# Mutations in a minibinder against a bacterial Ada DNA repair metal-binding domain-containing protein

Target sequence: MIQHSEIERLALYSKLKNAEILFAGNQKLRIYGRLNCTSGKRMLKKNRVFFRNEAEALALQYRPCGHCMKSAYLKWKNATT

Starting binder sequence: QEQAFFIAELAIEDENEENIETAIDMILDLLPGKEKEYWYQVIEILSGNSKKFKKYIKRIKKKMQ

Co-folded model of the target and the binder:
């Protein structure tokens, strides 16, 4: 997990280009979603984190965004009590 | 893919011209072989600050041909 506030801008661009970051999340809400999620764009930089893949986000107990990842959200909801 | 769109969103907010140039170069590396809709969406994102990004938008449009 990479924090947006701590990563250098050029390193962030490089990781994005190389597909080393595929998801973003809100560490305060513990929600993750696709990089192009409109809800995620309003998020404060201090709350934004990045994940290599969905498995990393789930292992850190982030839930999928109900807007940009509806199928994953429904699976997550049905798997949790 | 989505990486190009997110890099474009970050570039709009970037204050360093060298960082912006690097970001644009990376976007241009990601677009070849993609549907033209991806190129148009990148242009739309950069058009959020079209004065600052005018030359980069022109560069992308030339590559679309």
């Amino acid at each position: 997990m990479i924090q947006h506030s701590e990563i250098e801008r050029l390193a962030l661009y490089s990781k994005l280009k190389n597909a080393e970051i595929l998801f973003a999340g809100n560490q305060k809400l513990r929600i993750y979603g696709r990089l192009n999620c409109t809800s995620g764009k309003r998020m404060l930089k201090k709350n934004r984190v990045f994940f290599r893949n969905e498995a990393e986000a789930l292992a850190l107990q982030y839930r999928p965004c109900g807007h940009c990842m509806k199928s994953a959200y429904l699976k997550w909801k049905n798997a949790t009590t | 893919q989505e990486q190009a769109f997110f890099i474009a969103e970050l570039a709009i907010e970037d204050e360093n011209e060298e960082n912006i140039e690097t970001a644009i170069d990376m976007i241009l590396d990601l677009l070849p072989g993609k549907e033209k809709e991806y190129w148009y969406q990148v242009i739309e994102i950069l058009s959020g600050n079209s004065k600052k990004f005018k030359k980069y938008i022109k560069r992308i449009k030339k590559k679309m041909q």

All structures and binding outcomes were predicted computationally, not measured.

## E9→W + Q41→R + G48→K

E9→W + Q41→R + G48→K greatly improved predicted binding over the starting design, the first template. In binder helix 1, E9 had formed a salt bridge with target K41. Tryptophan gave up that charge pair but lay against both target K41 and R48, whose long side chains can suit a broad aromatic ring. Binder E2 also gained a backbone hydrogen bond to target N36. The two helix 3 mutations made no lasting target contact, so W9 was the likeliest contributor, although it was not isolated here. This mutant became the template.

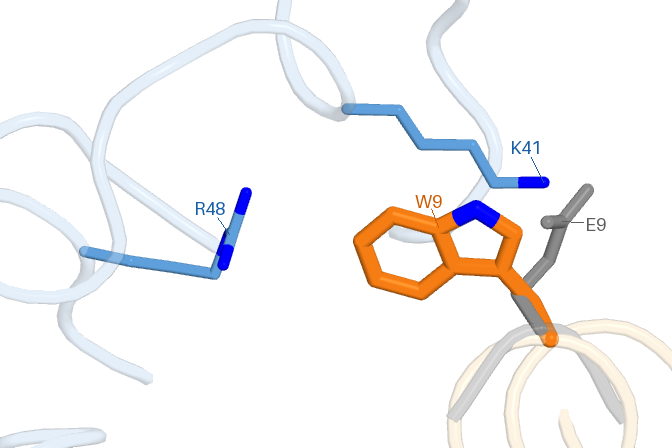
E9→W beside target K41 and R48, with the old side chain gray, the new one orange and target residues blue. Here and below, any dashes link polar atoms that lie close in one sampled model; the text follows the consensus of the predictions, so the two can differ.

## N19→E + T22→I

Against the target, the N19→E + T22→I mutant was predicted to perform far worse than the template. Both original residues, in binder helix 2, had rested against target L10. The mutant could not be placed reliably, so no new contacts were available to explain the loss. The template was kept.

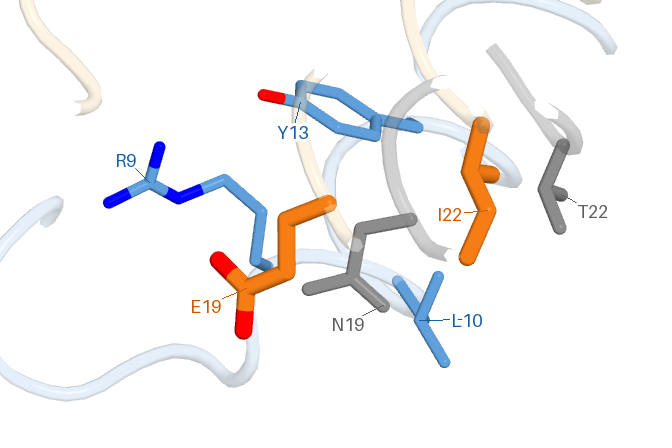
N19→E + T22→I with target R9, L10 and Y13.

## N19→E + T22→I + M26→I

The N19→E + T22→I + M26→I change seemed to do little to predicted binding. Binder E19 lay against target R9 and L10, and I22 against target L10. Further along helix 2, I26 retained methionine's contacts with target Y13 and K17 but not S14, while binder I7, D29 and L30 stopped packing against K17. Adding M26→I thus offset the penalty of the other two mutations, for reasons the contacts did not reveal. The template was unchanged.

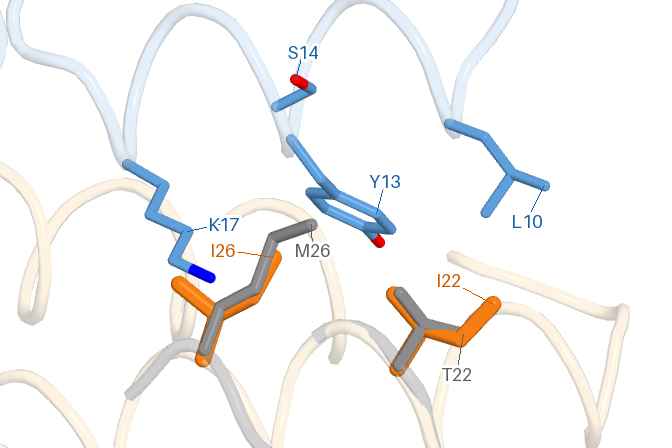
M26→I + T22→I with target L10, Y13, S14 and K17.

## A23→Y + M26→R

With A23→Y + M26→R present, the binder's modelled hold on the target loosened sharply. In helix 2, A23 had sat against target Y13, and M26 had spanned target Y13, S14 and K17. No dependable pose emerged. Tyrosine may have crowded a space sized for a methyl group, or arginine may have been repelled by K17. Neither mutation was kept.

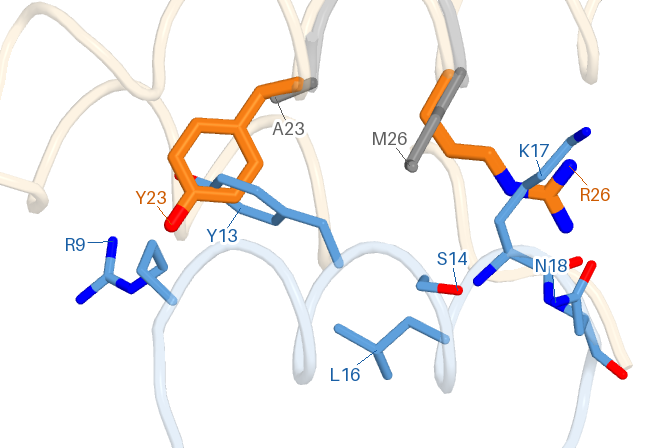
A23→Y + M26→R laid onto the template's pose, near target Y13, S14 and K17.

## A11→G + A23→V + L30→V

A11→G + A23→V + L30→V greatly weakened predicted binding and was discarded. Binder A11 had only grazed target Y13, A23 had packed against that ring, and L30 had met target K17. The mutant's placement was uncertain. Glycine and valine both favor helices less than the residues they replaced, so destabilized helices were as plausible a cause as altered packing.

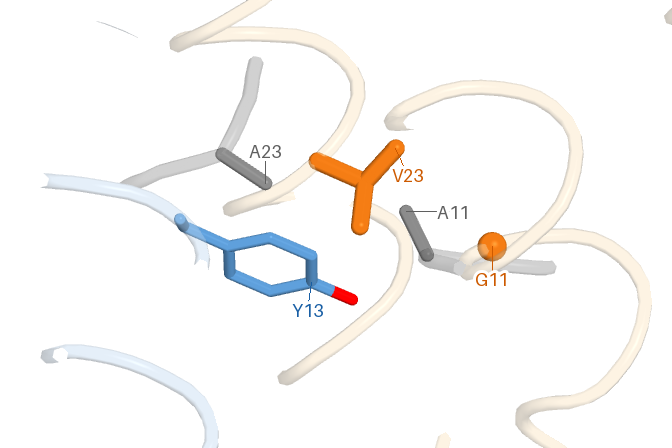
A11→G + A23→V around target Y13.

## E2→M + L10→I + D14→G

The E2→M + L10→I + D14→G mutant fared much worse than the template in the prediction, and was dropped. Binder E2 and L10 had made backbone hydrogen bonds to target N36 and R9, respectively, and the leucine had nestled against target L12 and Y13. Binder loop residue D14 had formed a salt bridge with target R9 and a hydrogen bond with Y13. Glycine could supply neither side-chain interaction, but with three mutations and no reliable pose, the cause remained unassigned.

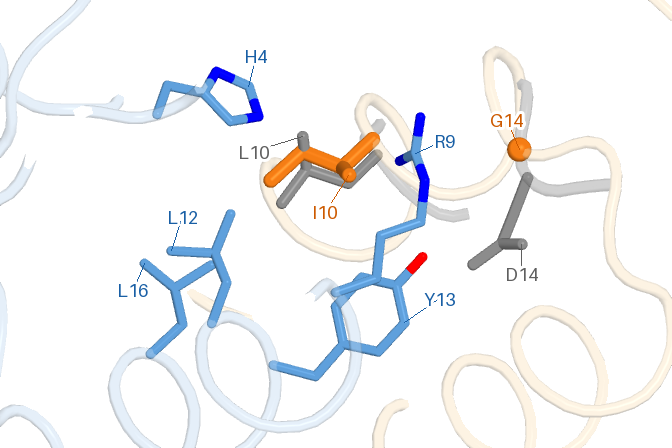
L10→I + D14→G near target R9, L12 and Y13.

## T22→I + P32→K

The T22→I + P32→K change seemed to help predicted binding. Binder residue 22 touched target L10 before and after, and isoleucine plausibly offered that leucine a better hydrophobic partner than threonine had. Binder residue 32, in a loop, had no persistent target contact in either form, although removing proline could have acted through the backbone. The two effects were not separated, and both mutations entered the template.

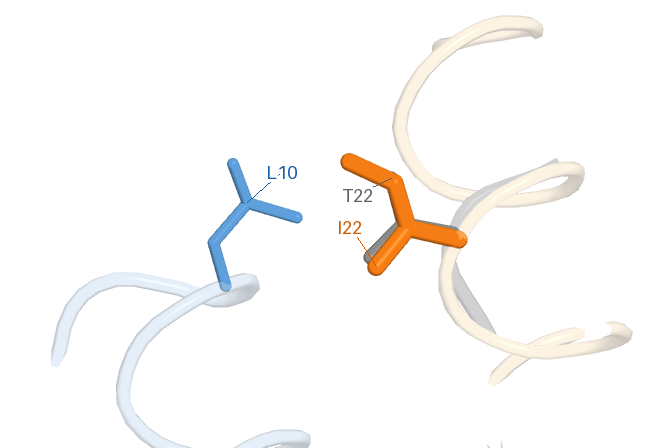
T22→I beside target L10.

## A4→V

Once A4→V was present, the binder's predicted grip tightened. Neither alanine nor valine at this helix 1 position made sustained contact with the target, but nearby binder F6 gained a backbone hydrogen bond to target N36. The benefit was therefore probably indirect, perhaps a small adjustment in how the helix was seated. V4 was carried forward.

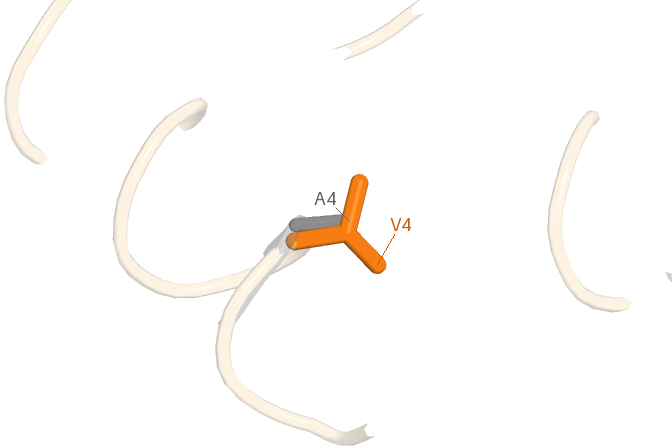
A4→V, with no target residue close enough to be drawn.

## F6→V + A11→R

F6→V + A11→R severely weakened computed binding and was not retained. Besides its backbone bond, binder F6 had occupied a hydrophobic patch formed by target L16, L35 and F50. Valine was probably too short to fill it, while arginine at binder position 11 introduced bulk and charge beside target Y13. Without a trustworthy pose, both explanations remained tentative.

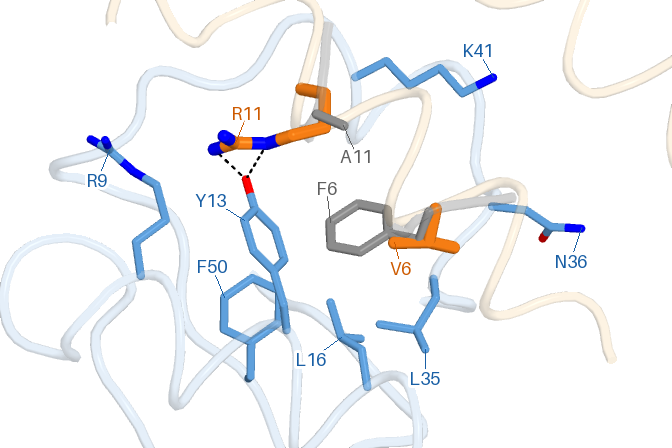
F6→V + A11→R near target Y13, L16, L35 and F50.

## E2→S + F6→Y + A23→W

Against the target, the E2→S + F6→Y + A23→W mutant was computed to perform far below the template. Binder Y6 still reached target L16, L35 and F50, but positions 2 and 6 lost their backbone bonds to target N36. W23 met target R9 instead of Y13, and the binder shifted. Binder L10 lost target R9 and L12, and I7 lost target K17. A new salt bridge from binder E13 to target R48 and a hydrogen bond from N19 to target R9 did not compensate. The bulk of W23 may have forced the shift. The template stood.

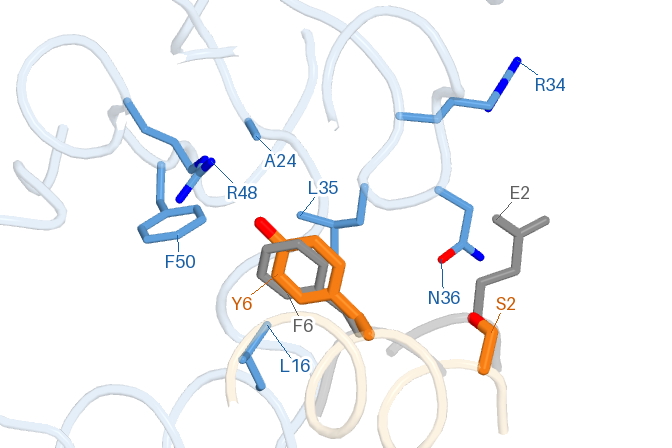
F6→Y + E2→S near target L16, L35, N36 and F50.

## N19→W

The N19→W change appeared to hurt predicted binding badly. Asparagine had rested against target L10, whereas tryptophan lay against target Y13. Binder A11 gained packing and a backbone bond with Y13, and D14 packed against target R9. However, binder Q3 lost target L16, I22 lost target L10, and binder L10 lost its backbone bond to R9. The large ring apparently rearranged the interface at the expense of more useful contacts, and N19 was retained.

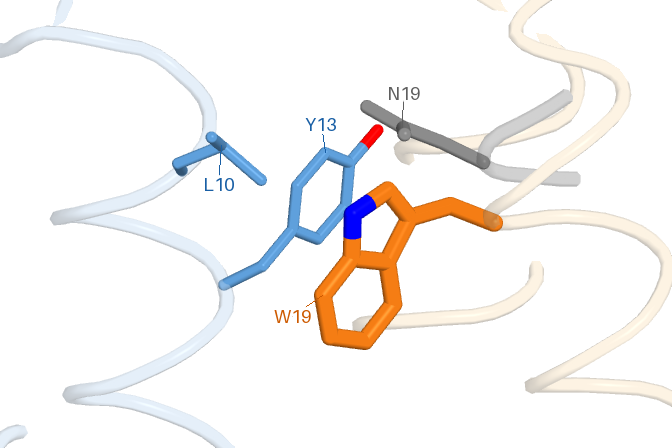
N19→W with target L10 and Y13, the old binder laid onto the new pose.

## I7→T + L30→V

With I7→T + L30→V in place, the modelled hold became much looser. Binder I7 had bridged target Y13, L16 and K17, but the smaller, polar threonine reached only Y13. V30 merely brushed K17, against which leucine had packed. Binder Q3 gained a contact with target L22, yet the thinner hydrophobic cover around L16 and K17 probably mattered more. Both mutations were dropped.

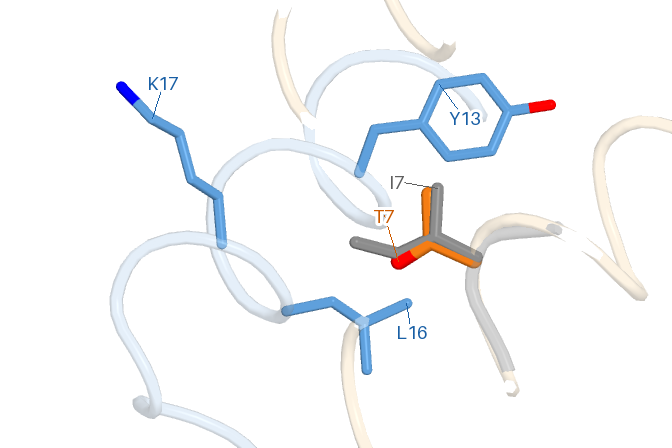
I7→T with target Y13, L16 and K17.

## F6→W + L10→G

F6→W + L10→G strongly reduced predicted binding, leaving the template unchanged. Glycine removed the binder side chain that had fitted against target L12 and Y13, and tryptophan may have been too large for the site phenylalanine had occupied among target L16, L35 and F50. The mutant had no well-defined pose, and neither mutation could be blamed alone.

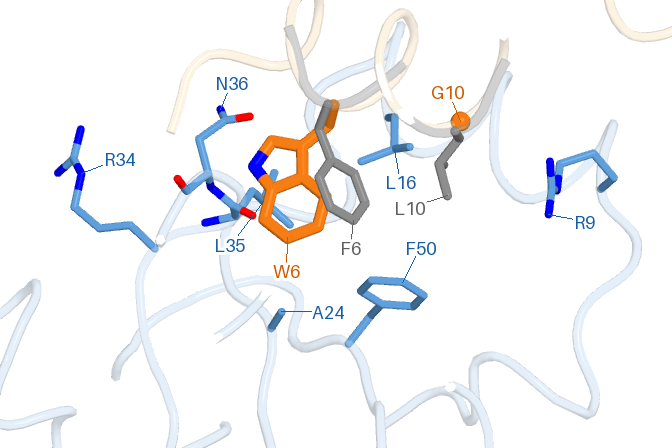
F6→W + L10→G laid onto the template's pose, near target R9, L16, L35 and F50.

## E2→Q + F5→Y + L10→F

The E2→Q + F5→Y + L10→F mutant was predicted to fall far short of the template, and was set aside. Binder F10 kept the backbone bond to target R9 and the contact with L12, but exchanged target Y13 for H4, L16 and F50. Binder F6 lost F50 and now touched target N36 without a hydrogen bond, while W9 lost target R48. Binder Q2 and Y5 made no stable contact. The larger ring at position 10 may have intruded on the site used by F6.

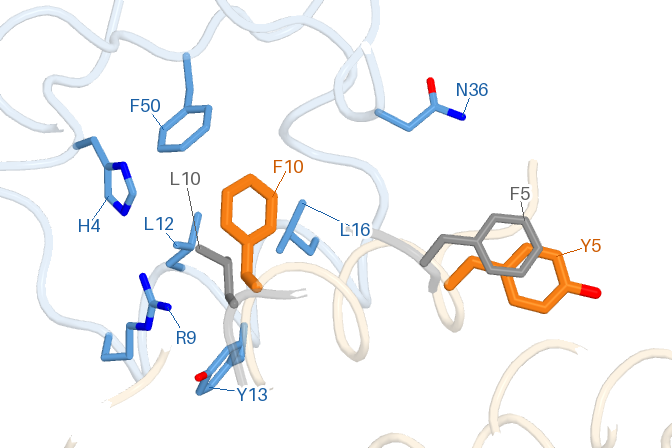
L10→F + F5→Y near target H4, L12, Y13, L16, N36 and F50.

## W9→Q

The W9→Q change seemed to do substantial harm to modelled binding. Glutamine made no lasting target contact where tryptophan had lain against target K41 and R48. This single mutation isolated the value of W9, probably a large ring surface for the two cationic side chains, and supported its role in the first mutant. W9 stayed in the template.

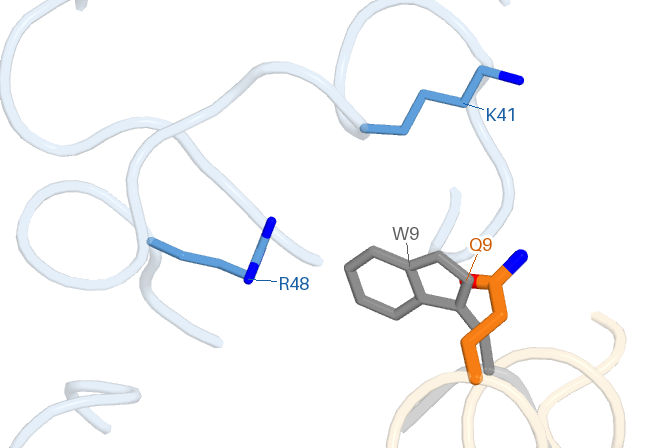
W9→Q beside target K41 and R48.

## F6→E + I22→V + L30→F

When F6→E + I22→V + L30→F was present, the predicted hold slackened greatly. Binder E6 still touched target L16 and L35 and formed a salt bridge with K41, but lost F50 and the bond to N36. V22 remained against target L10, whereas F30 left target K17. Binder E2 also lost its bond to N36, and W9 and D29 lost packing against target R48 and K17, respectively. A carboxylate in the hydrophobic patch may have cost more than its salt bridge returned. None of these mutations was kept.

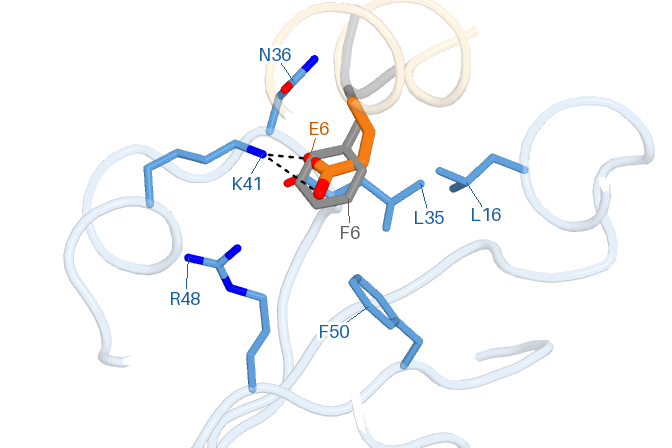
F6→E near target L16, L35, K41 and F50.

## F6→V + I7→L

F6→V + I7→L greatly weakened expected binding and was not adopted. Together, these helix 1 neighbors had covered target Y13, L16, K17, L35 and F50. The mutant could not be positioned with confidence. Both replacements were hydrophobic, which suggested that size and shape mattered here as well as nonpolar character.

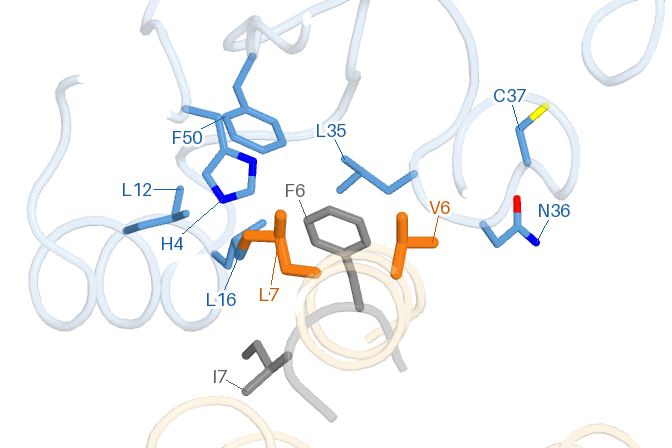
F6→V + I7→L near target L12, L16, L35 and F50.

## Final design and the target's preferences

The best design carried A4→V + E9→W + T22→I + P32→K + Q41→R + G48→K. It was predicted to bind far better than the starting design, with a confidently modelled interface.

Final binder sequence: QEQVFFIAWLAIEDENEENIEIAIDMILDLLKGKEKEYWYRVIEILSKNSKKFKKYIKRIKKKMQ

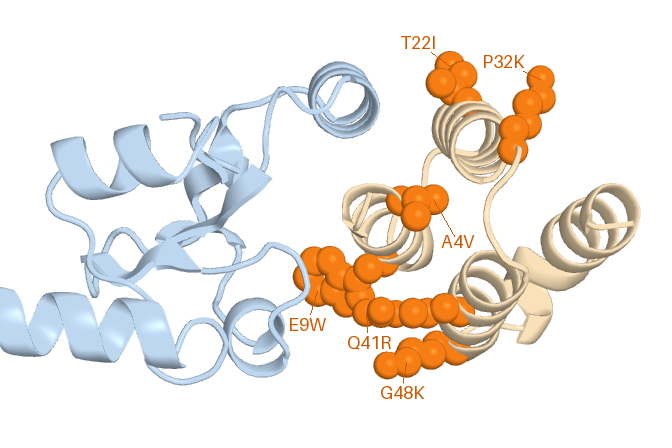
The final complex, with the target pale blue, the binder pale orange and side chains that differ from the start as orange spheres.

In binder helix 1, the predictions favored closely fitted hydrophobic side chains: F6 against target L16, L35 and F50, I7 across target Y13, L16 and K17, and L10 against target L12 and Y13. Every mutant altering these three fared much worse, although each carried more than one mutation. Single mutations supported the broad aromatic W9 against target K41 and R48, and V4 away from the interface.

Beyond that helix, the favored design used acidic D14 and D29 to pair with target R9 and K17. Binder N19 and nonpolar I22 met target L10, small A23 sat against target Y13, and the long, nonpolar M26 and L30 covered target K17. The predictions disfavored tryptophan at binder position 19 and glutamine at 9, along with combinations that enlarged residue 23, shortened 7 and 30, or changed the shape or polarity of 6 and 10. They favored preserving this packing and the backbone bonds to target R9 and N36 over gaining new contacts at their expense.